The target is a phage ABA sandwich domain-containing protein from Paenibacillaceae.

Target sequence: MLLYIDMQCLARLNQAGFIKPCQGGGPSPYDFYDYNGNEWSLGGQLTNESTVLAPQEVYKQGTRLPTITDLMNWLEIEGFVFSITYNGNGYRVIAQDESGKKYKGKGGTLPYALTSIIEKLLLNRKA

Starting minibinder sequence: DEAEIQRLLKEIGQRSHALNEEIKQVAKEQPETRPNFKLRQAFQAFHLALTEVFLAIRRGEPASVVLAKIEVAQQRLDEAARVLERVQQ

Computed backbone of the complex, before any changes:
Amino acid sequence: MLLYIDMQCLARLNQAGFIKPCQGGGPSPYDFYDYNGNEWSLGGQLTNESTVLAPQEVYKQGTRLPTITDLMNWLEIEGFVFSITYNGNGYRVIAQDESGKKYKGKGGTLPYALTSIIEKLLLNRKA
Amino acid sequence: DEAEIQRLLKEIGQRSHALNEEIKQVAKEQPETRPNFKLRQAFQAFHLALTEVFLAIRRGEPASVVLAKIEVAQQRLDEAARVLERVQQ
């Protein structure tokens, strides 16, 4: 299972007003970043020209890609009860706010389904 | 053997960069598809294995431990290449 979203999904969430929950413990070498148009783990970066380990530059200049855990934490911290269903063909996420109103997000993969529901919830807040 | 480690890392770097360019092309052509998702998962597994190699080097672990981790990274890279071939058929 892909553990993080891509920059396209992150751009959609950012446009809707997404603010990633606080990350404890600082950067992990297992986190993934978009840096210079590539998706890189912070600890495992090579170039075709030389072995390059520049975690500080990737950390400072790149954009950390939110994980499935980050997205689920957002739902929890924001007070949503949610369920995730896989039907063999796609994912569905149902989120319920404190008033009992339900919202649905879908995707062919779990990161896309979570992006869909969070985008919808954020846009609904603006309305 | 430090010379062997450097030779293998150079080889891995060249292979992974070439593979990454093809993976980016698949993602551009087939966004949000299961084949693209499986390809990204395979390449993610390679990057995590490579992270283990660099952590072992940073800790000063014996060359035998570093070489064993390089072998795992090579296996993950080979698997990603096989997935790419299936996607491109």

All structures and outcomes here are computed, so a prediction, not an assay, decides each comparison.

## Round 1: Q44E

Binder Q44, in helix 2, hydrogen-bonds to the backbone of target L3 and rests against L3, Y4 and F32. Following Q44E, the target is predicted to be bound about as well as by the reference, the best design so far, which remains the starting sequence. Glutamate keeps these contacts and adds target L2, probably fitting because it shares glutamine's shape.

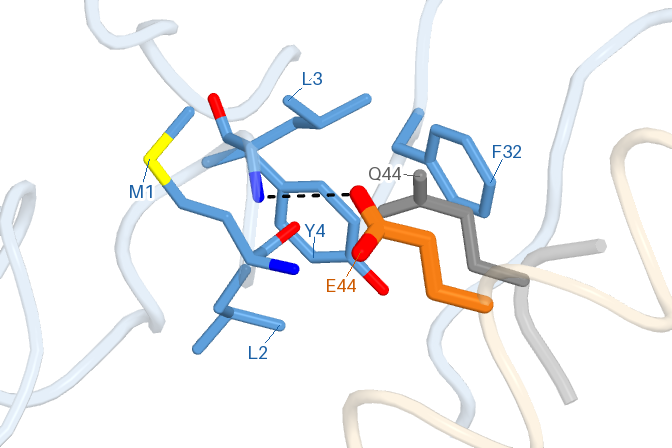
Q44E, with the old side chain gray, the new one orange, and target residues including L3, Y4 and F32 blue. Throughout, dashed lines are the polar contacts of just the one model drawn; the description keeps to bonds found in a majority of the models.

## Round 2: L50I

Binder L50, in helix 2, lies against target G44 and L46. The expectation is that L50I leaves binding essentially unchanged, so the reference stays. Isoleucine touches only target L46, which apparently suffices here.

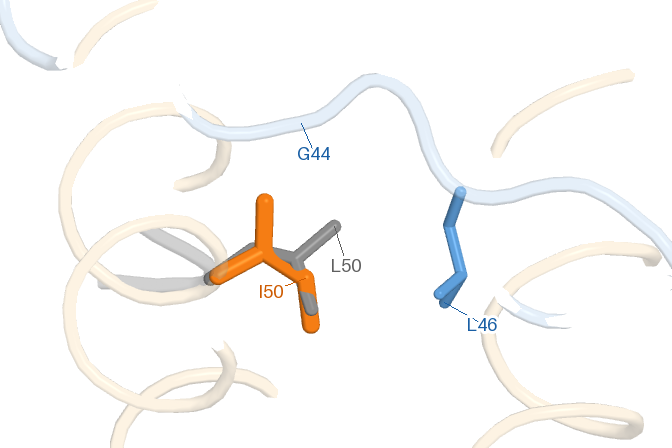
L50I beside target G44 and L46.

## Round 3: R40N

In helix 2, binder R40 touches target L2 and forms a salt bridge with target E39. There is reason to expect that R40N makes binding weaker, and it is dropped. Asparagine only grazes E39, and binder I12 loses target L46. A short, neutral side chain probably cannot replace the charge pair.

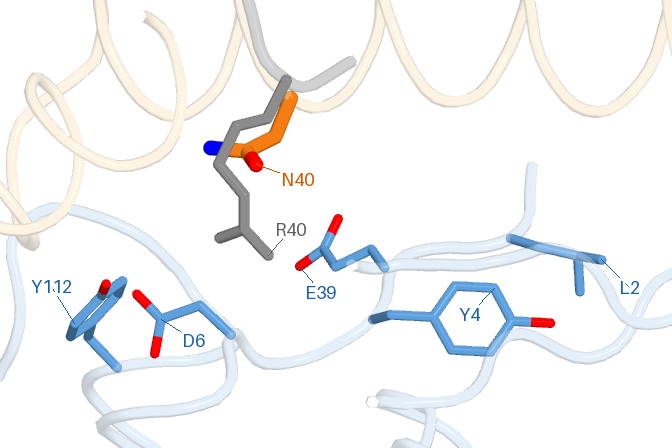
R40N with target L2, D6 and E39.

## Round 4: Q44R

Q44R puts a longer, positive side chain where binder Q44 meets target L3, Y4 and F32. For predicted binding, the substitution is beneficial, and this design becomes the reference.

Arginine forms a salt bridge with target E39, hydrogen-bonds to the backbone of target Y4 and I5, and lies against M1, Y4 and F32. Binder F37 and L48 gain target P111 and M1 respectively, while binder R40 shifts its packing from target L2 to E39. The likely advantage is that arginine reaches both an acid and backbone carbonyls at once.

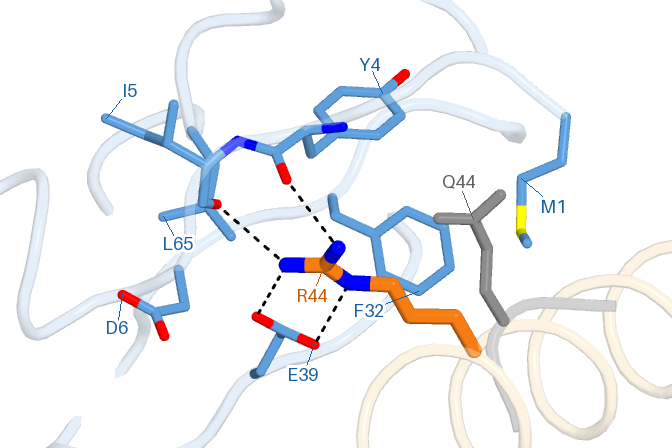
Q44R among target M1, Y4, I5, F32 and E39.

## Round 5: H47N

Binder H47, in helix 2, touches target F32 and W40, with backbone-mediated hydrogen bonds to S41 and G44. Following H47N, the target is predicted to be bound better than by the reference, so the substitution is carried forward.

Asparagine keeps both aromatic neighbours and bonds to target S41 as well as the backbone of S41 and G44. Binder N20 and F43 gain contact with target W40, though binder L50 loses target G44. The smaller amide may suit this polar site while letting neighbouring residues settle closer.

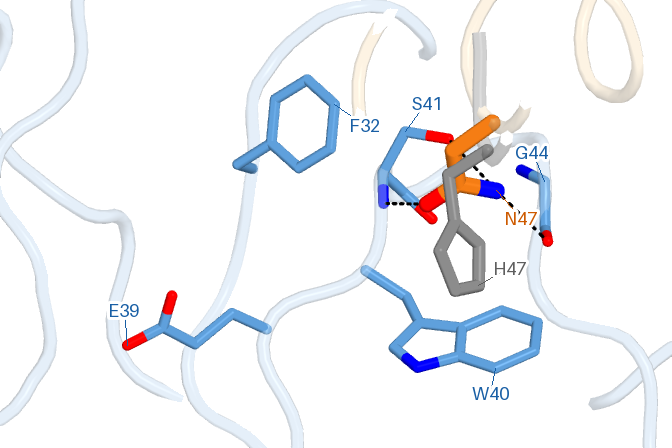
H47N with target F32, W40, S41 and G44.

## Round 6: F43L

The ring of binder F43, in helix 2, leans on target W40. The prediction is that F43L weakens binding greatly, and the reference stands. No reliable bound arrangement emerges, so there are no new contacts to interpret. Leucine may be a poor replacement for a broad aromatic surface against tryptophan.

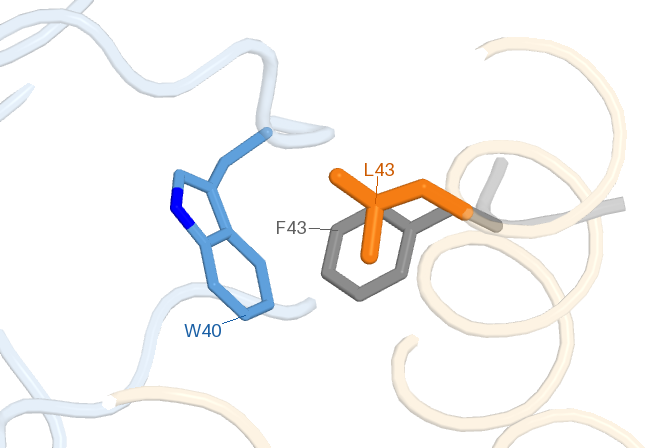
F43L beside target W40.

## Round 7: K24R

Binder K24, in helix 1, hydrogen-bonds to target N38 and the backbone of G37. K24R is expected to make binding neither appreciably stronger nor weaker, and is not kept. Arginine retains only the G37 bond, and binder R34 loses its bond to the target G108 backbone. Either long, positive side chain seems adequate.

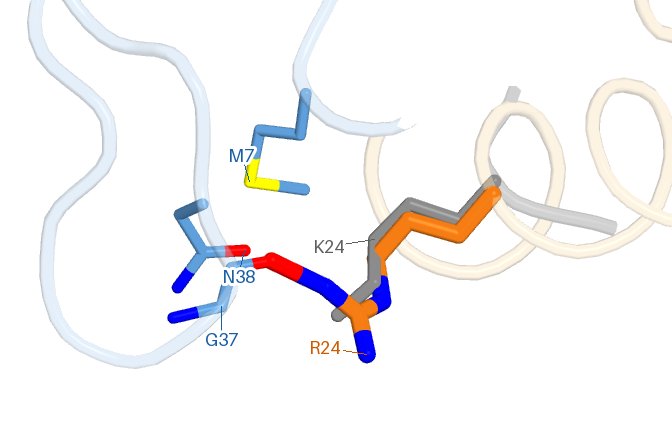
K24R near target G37 and N38.

## Round 8: N20I

Also in helix 1, binder N20 hydrogen-bonds to target N38 and touches target W40. For modelled binding, N20I is detrimental, so asparagine stays. Isoleucine merely brushes N38, and binder K24, P31 and R34 lose hydrogen bonds to target G37, Y112 and G108 respectively. Removing one polar anchor may disturb how the whole binder sits.

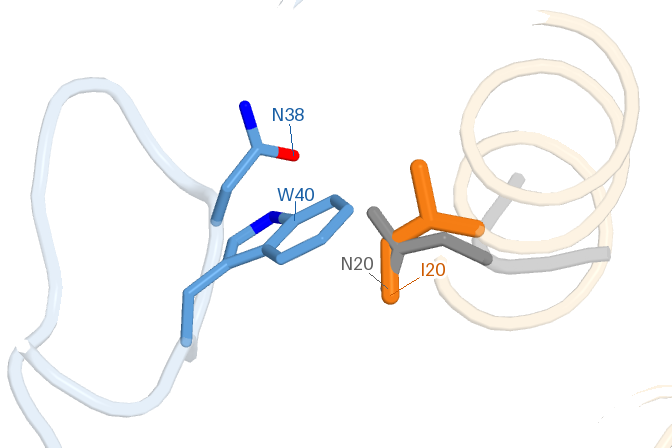
N20I with target N38 and W40.

## Round 9: E32K

Binder E32, in the loop between helices 1 and 2, rests on target Y112. Following E32K, the target is predicted to be bound far less well than by the reference, which is retained. Lysine still touches Y112, while binder R34 loses its bond to target G108. These contacts hardly explain so large a drop, but repulsion from nearby target R12 could.

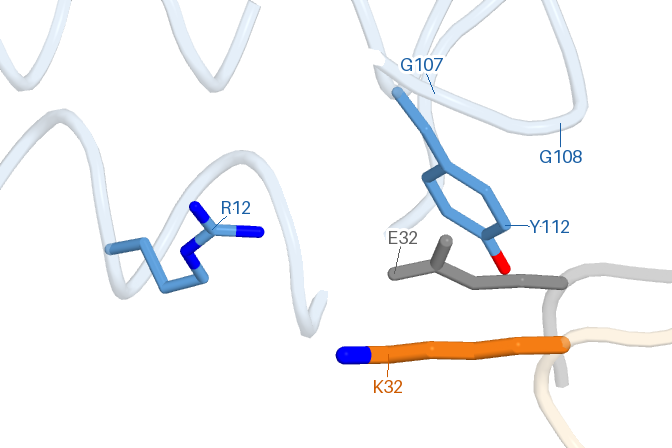
E32K with target R12, G108 and Y112.

## Round 10: R44Y

Binder R44 pairs with target E39, bonds to the target Y4 backbone and touches F32. The expectation is that R44Y weakens binding sharply, and it is discarded. Tyrosine lies against target L2, L3, Y4 and F32 but makes neither polar link. Binder F37 and R40 gain target L2, while binder R34 and L48 lose target G108 and Y30. Extra packing apparently cannot replace arginine's charge and hydrogen bonding.

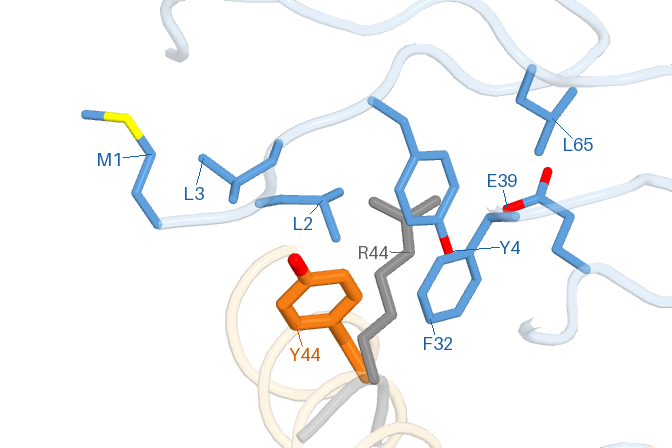
R44Y among target L2, L3, Y4, F32 and E39.

## Round 11: E32L

E32L places a hydrophobic side chain where binder E32 meets target Y112. There is reason to expect weaker binding, so glutamate remains. Leucine touches target R12 and Y112, and binder F37 also reaches Y112, but binder K24 and P31 lose hydrogen bonds to target G37 and Y112. The acid probably matters more here than added contact.

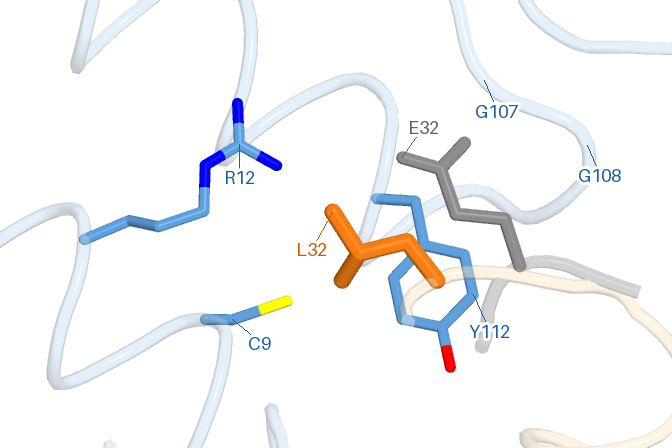
E32L beside target R12 and Y112.

## Round 12: H17M

Binder H17, in helix 1, contacts target W40, L46, T47 and N48, hydrogen-bonding to N48 and the L46 backbone. For predicted binding, H17M is roughly neutral, and the reference is unchanged. Methionine keeps only the packing against target T47 and N48. The contacts do not explain why the losses cost so little.

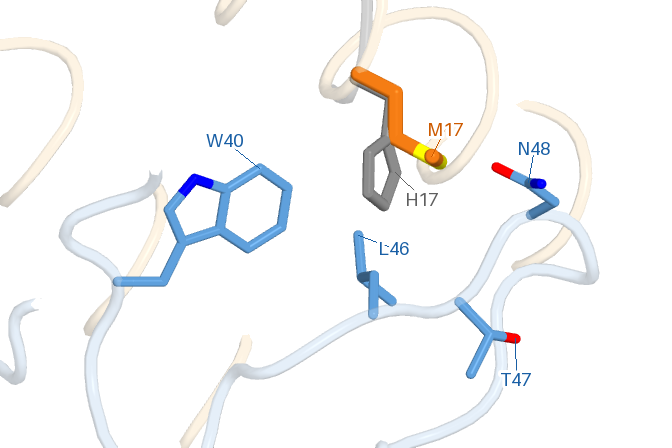
H17M with target W40, L46, T47 and N48.

## Round 13: E32A

E32A trims binder E32, which lies against target Y112, to a methyl side chain. The target is then predicted to be bound worse than by the reference, and the substitution is set aside. Alanine scarcely reaches Y112, and the backbone of binder P31 loses its bond to that residue. Both lost charge and lost reach may contribute.

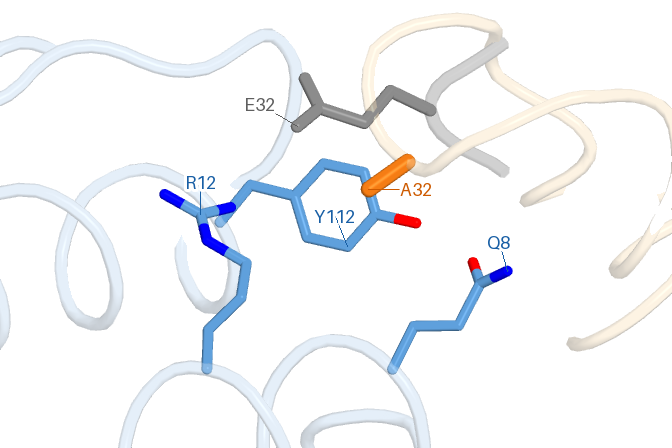
E32A near target R12 and Y112, with the old binder superimposed on the new pose.

## Round 14: G13A

Binder G13, in helix 1, makes only glancing contact with target L46 and T47. The prediction is that G13A strengthens binding, and it joins the reference. Alanine nestles against target L46 and S50, although binder H17 stops packing against L46. The methyl group probably fills a small gap, and alanine also generally favours a helix more than glycine does.

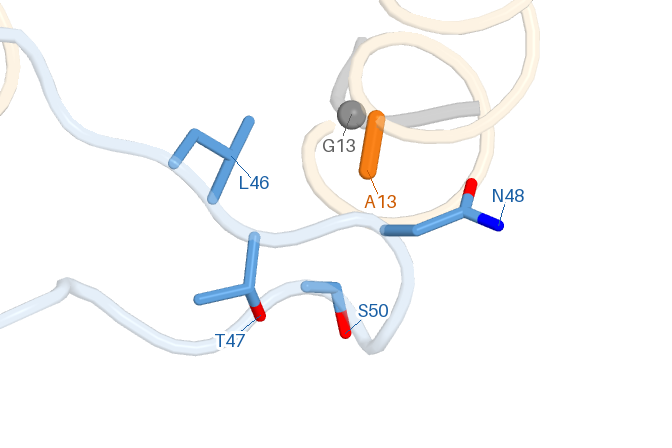
G13A with target L46, T47 and S50.

## Round 15: R44I

Binder R44 now bonds to the backbone of target Y4 and I5, touches Y4 and F32, and pairs with E39. There is reason to expect that R44I makes binding much weaker, so arginine stays. Isoleucine preserves only the packing. Binder R40 also loses its salt bridge with target D6, and binder F37 trades target P111 for G108. As with tyrosine, packing seems insufficient without the polar network.

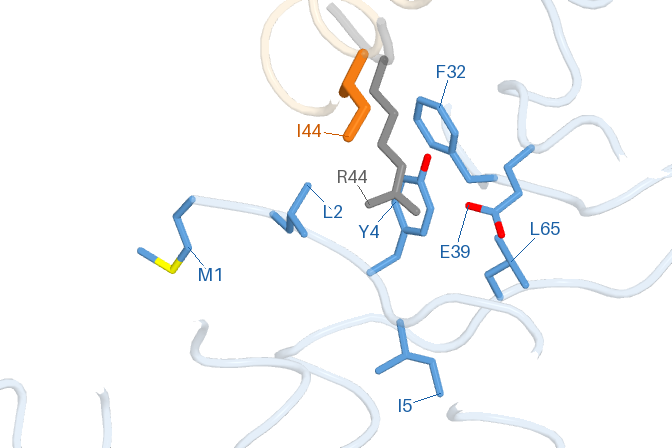
R44I among target Y4, I5, F32 and E39.

## Round 16: L50I

L50I returns in a reference where binder L50 touches only target L46. For computed binding, it is now detrimental and is not adopted. Isoleucine contacts target G44 and L46, but binder R40 loses its salt bridge with target D6. That distant loss may explain the difference from round 2: a substitution's effect can depend on the rest of the design.

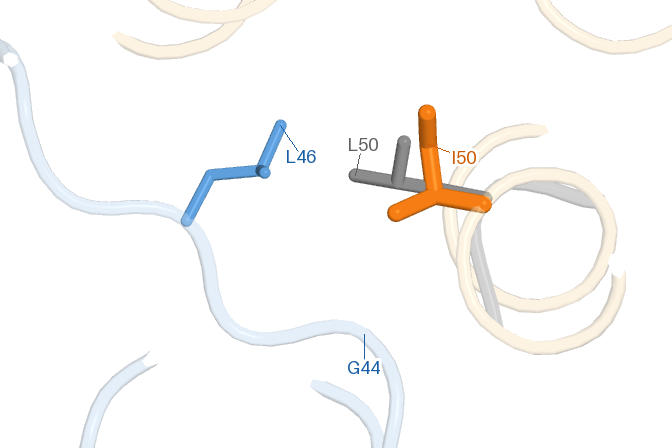
L50I against target G44 and L46.

## Round 17: E32A

In the current reference, binder E32 forms a salt bridge with target R12 besides touching target Y112. Following E32A, the target is predicted to be bound far worse, and the reference holds.

Alanine loses the bridge and hardly meets Y112. Binder P35 and L50 gain target Y112 and G44, but binder F37, R40 and L48 lose packing against target P111, E39 and M1. Having a salt bridge to lose plausibly makes the penalty larger than in round 13.

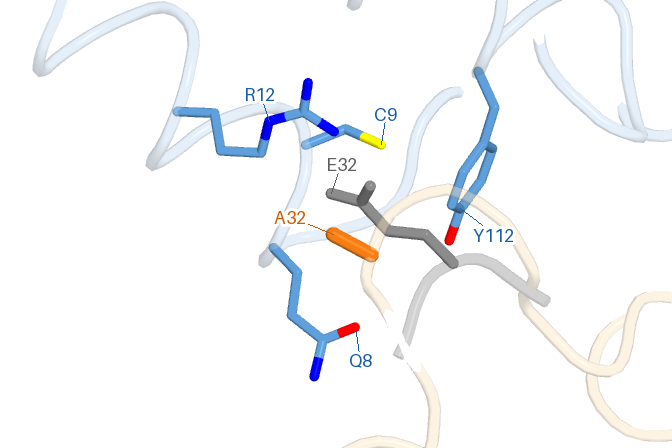
E32A with target R12 and Y112.

## The resulting design

The best design overall carries G13A+Q44R+H47N. It is predicted to bind far better than the start, with a confidently modelled interface.

Final sequence: DEAEIQRLLKEIAQRSHALNEEIKQVAKEQPETRPNFKLRQAFRAFNLALTEVFLAIRRGEPASVVLAKIEVAQQRLDEAARVLERVQQ

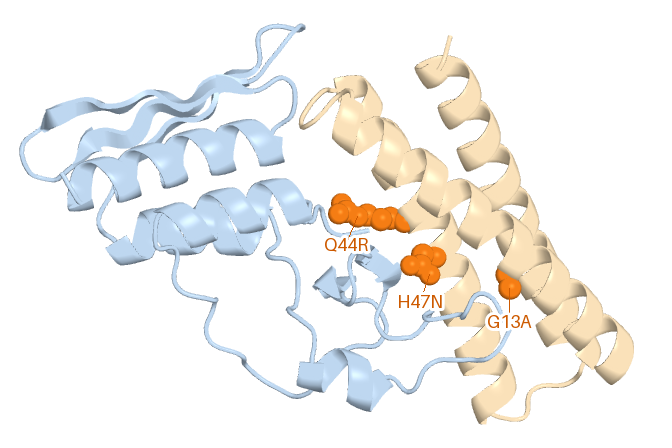
The final complex, with the target pale blue, the binder pale orange and the side chains of G13A+Q44R+H47N as orange spheres.

## What this target wants

The predictions favour complementary charges: binder R44 reaching target E39 and the Y4 and I5 backbone, binder R40 pairing with target D6 and E39, and binder E32 facing target R12. They also favour compact amides at binder positions 20 and 47, bonding to target N38 and S41 respectively, an aromatic ring at 43 against target W40, and alanine over glycine at 13, beside target L46.

Binder F37, L48, T51, F54 and L55 supply further packing in the model, though no round tests them. Binder positions 17 and 24 tolerate methionine and arginine respectively, while leucine is the safer choice at 50.

The predictions argue against removing or reversing the binder's charge at 32, shortening R40 to asparagine, replacing F43 with leucine, or trading the polar bonds at 20 and 44 for hydrophobic bulk.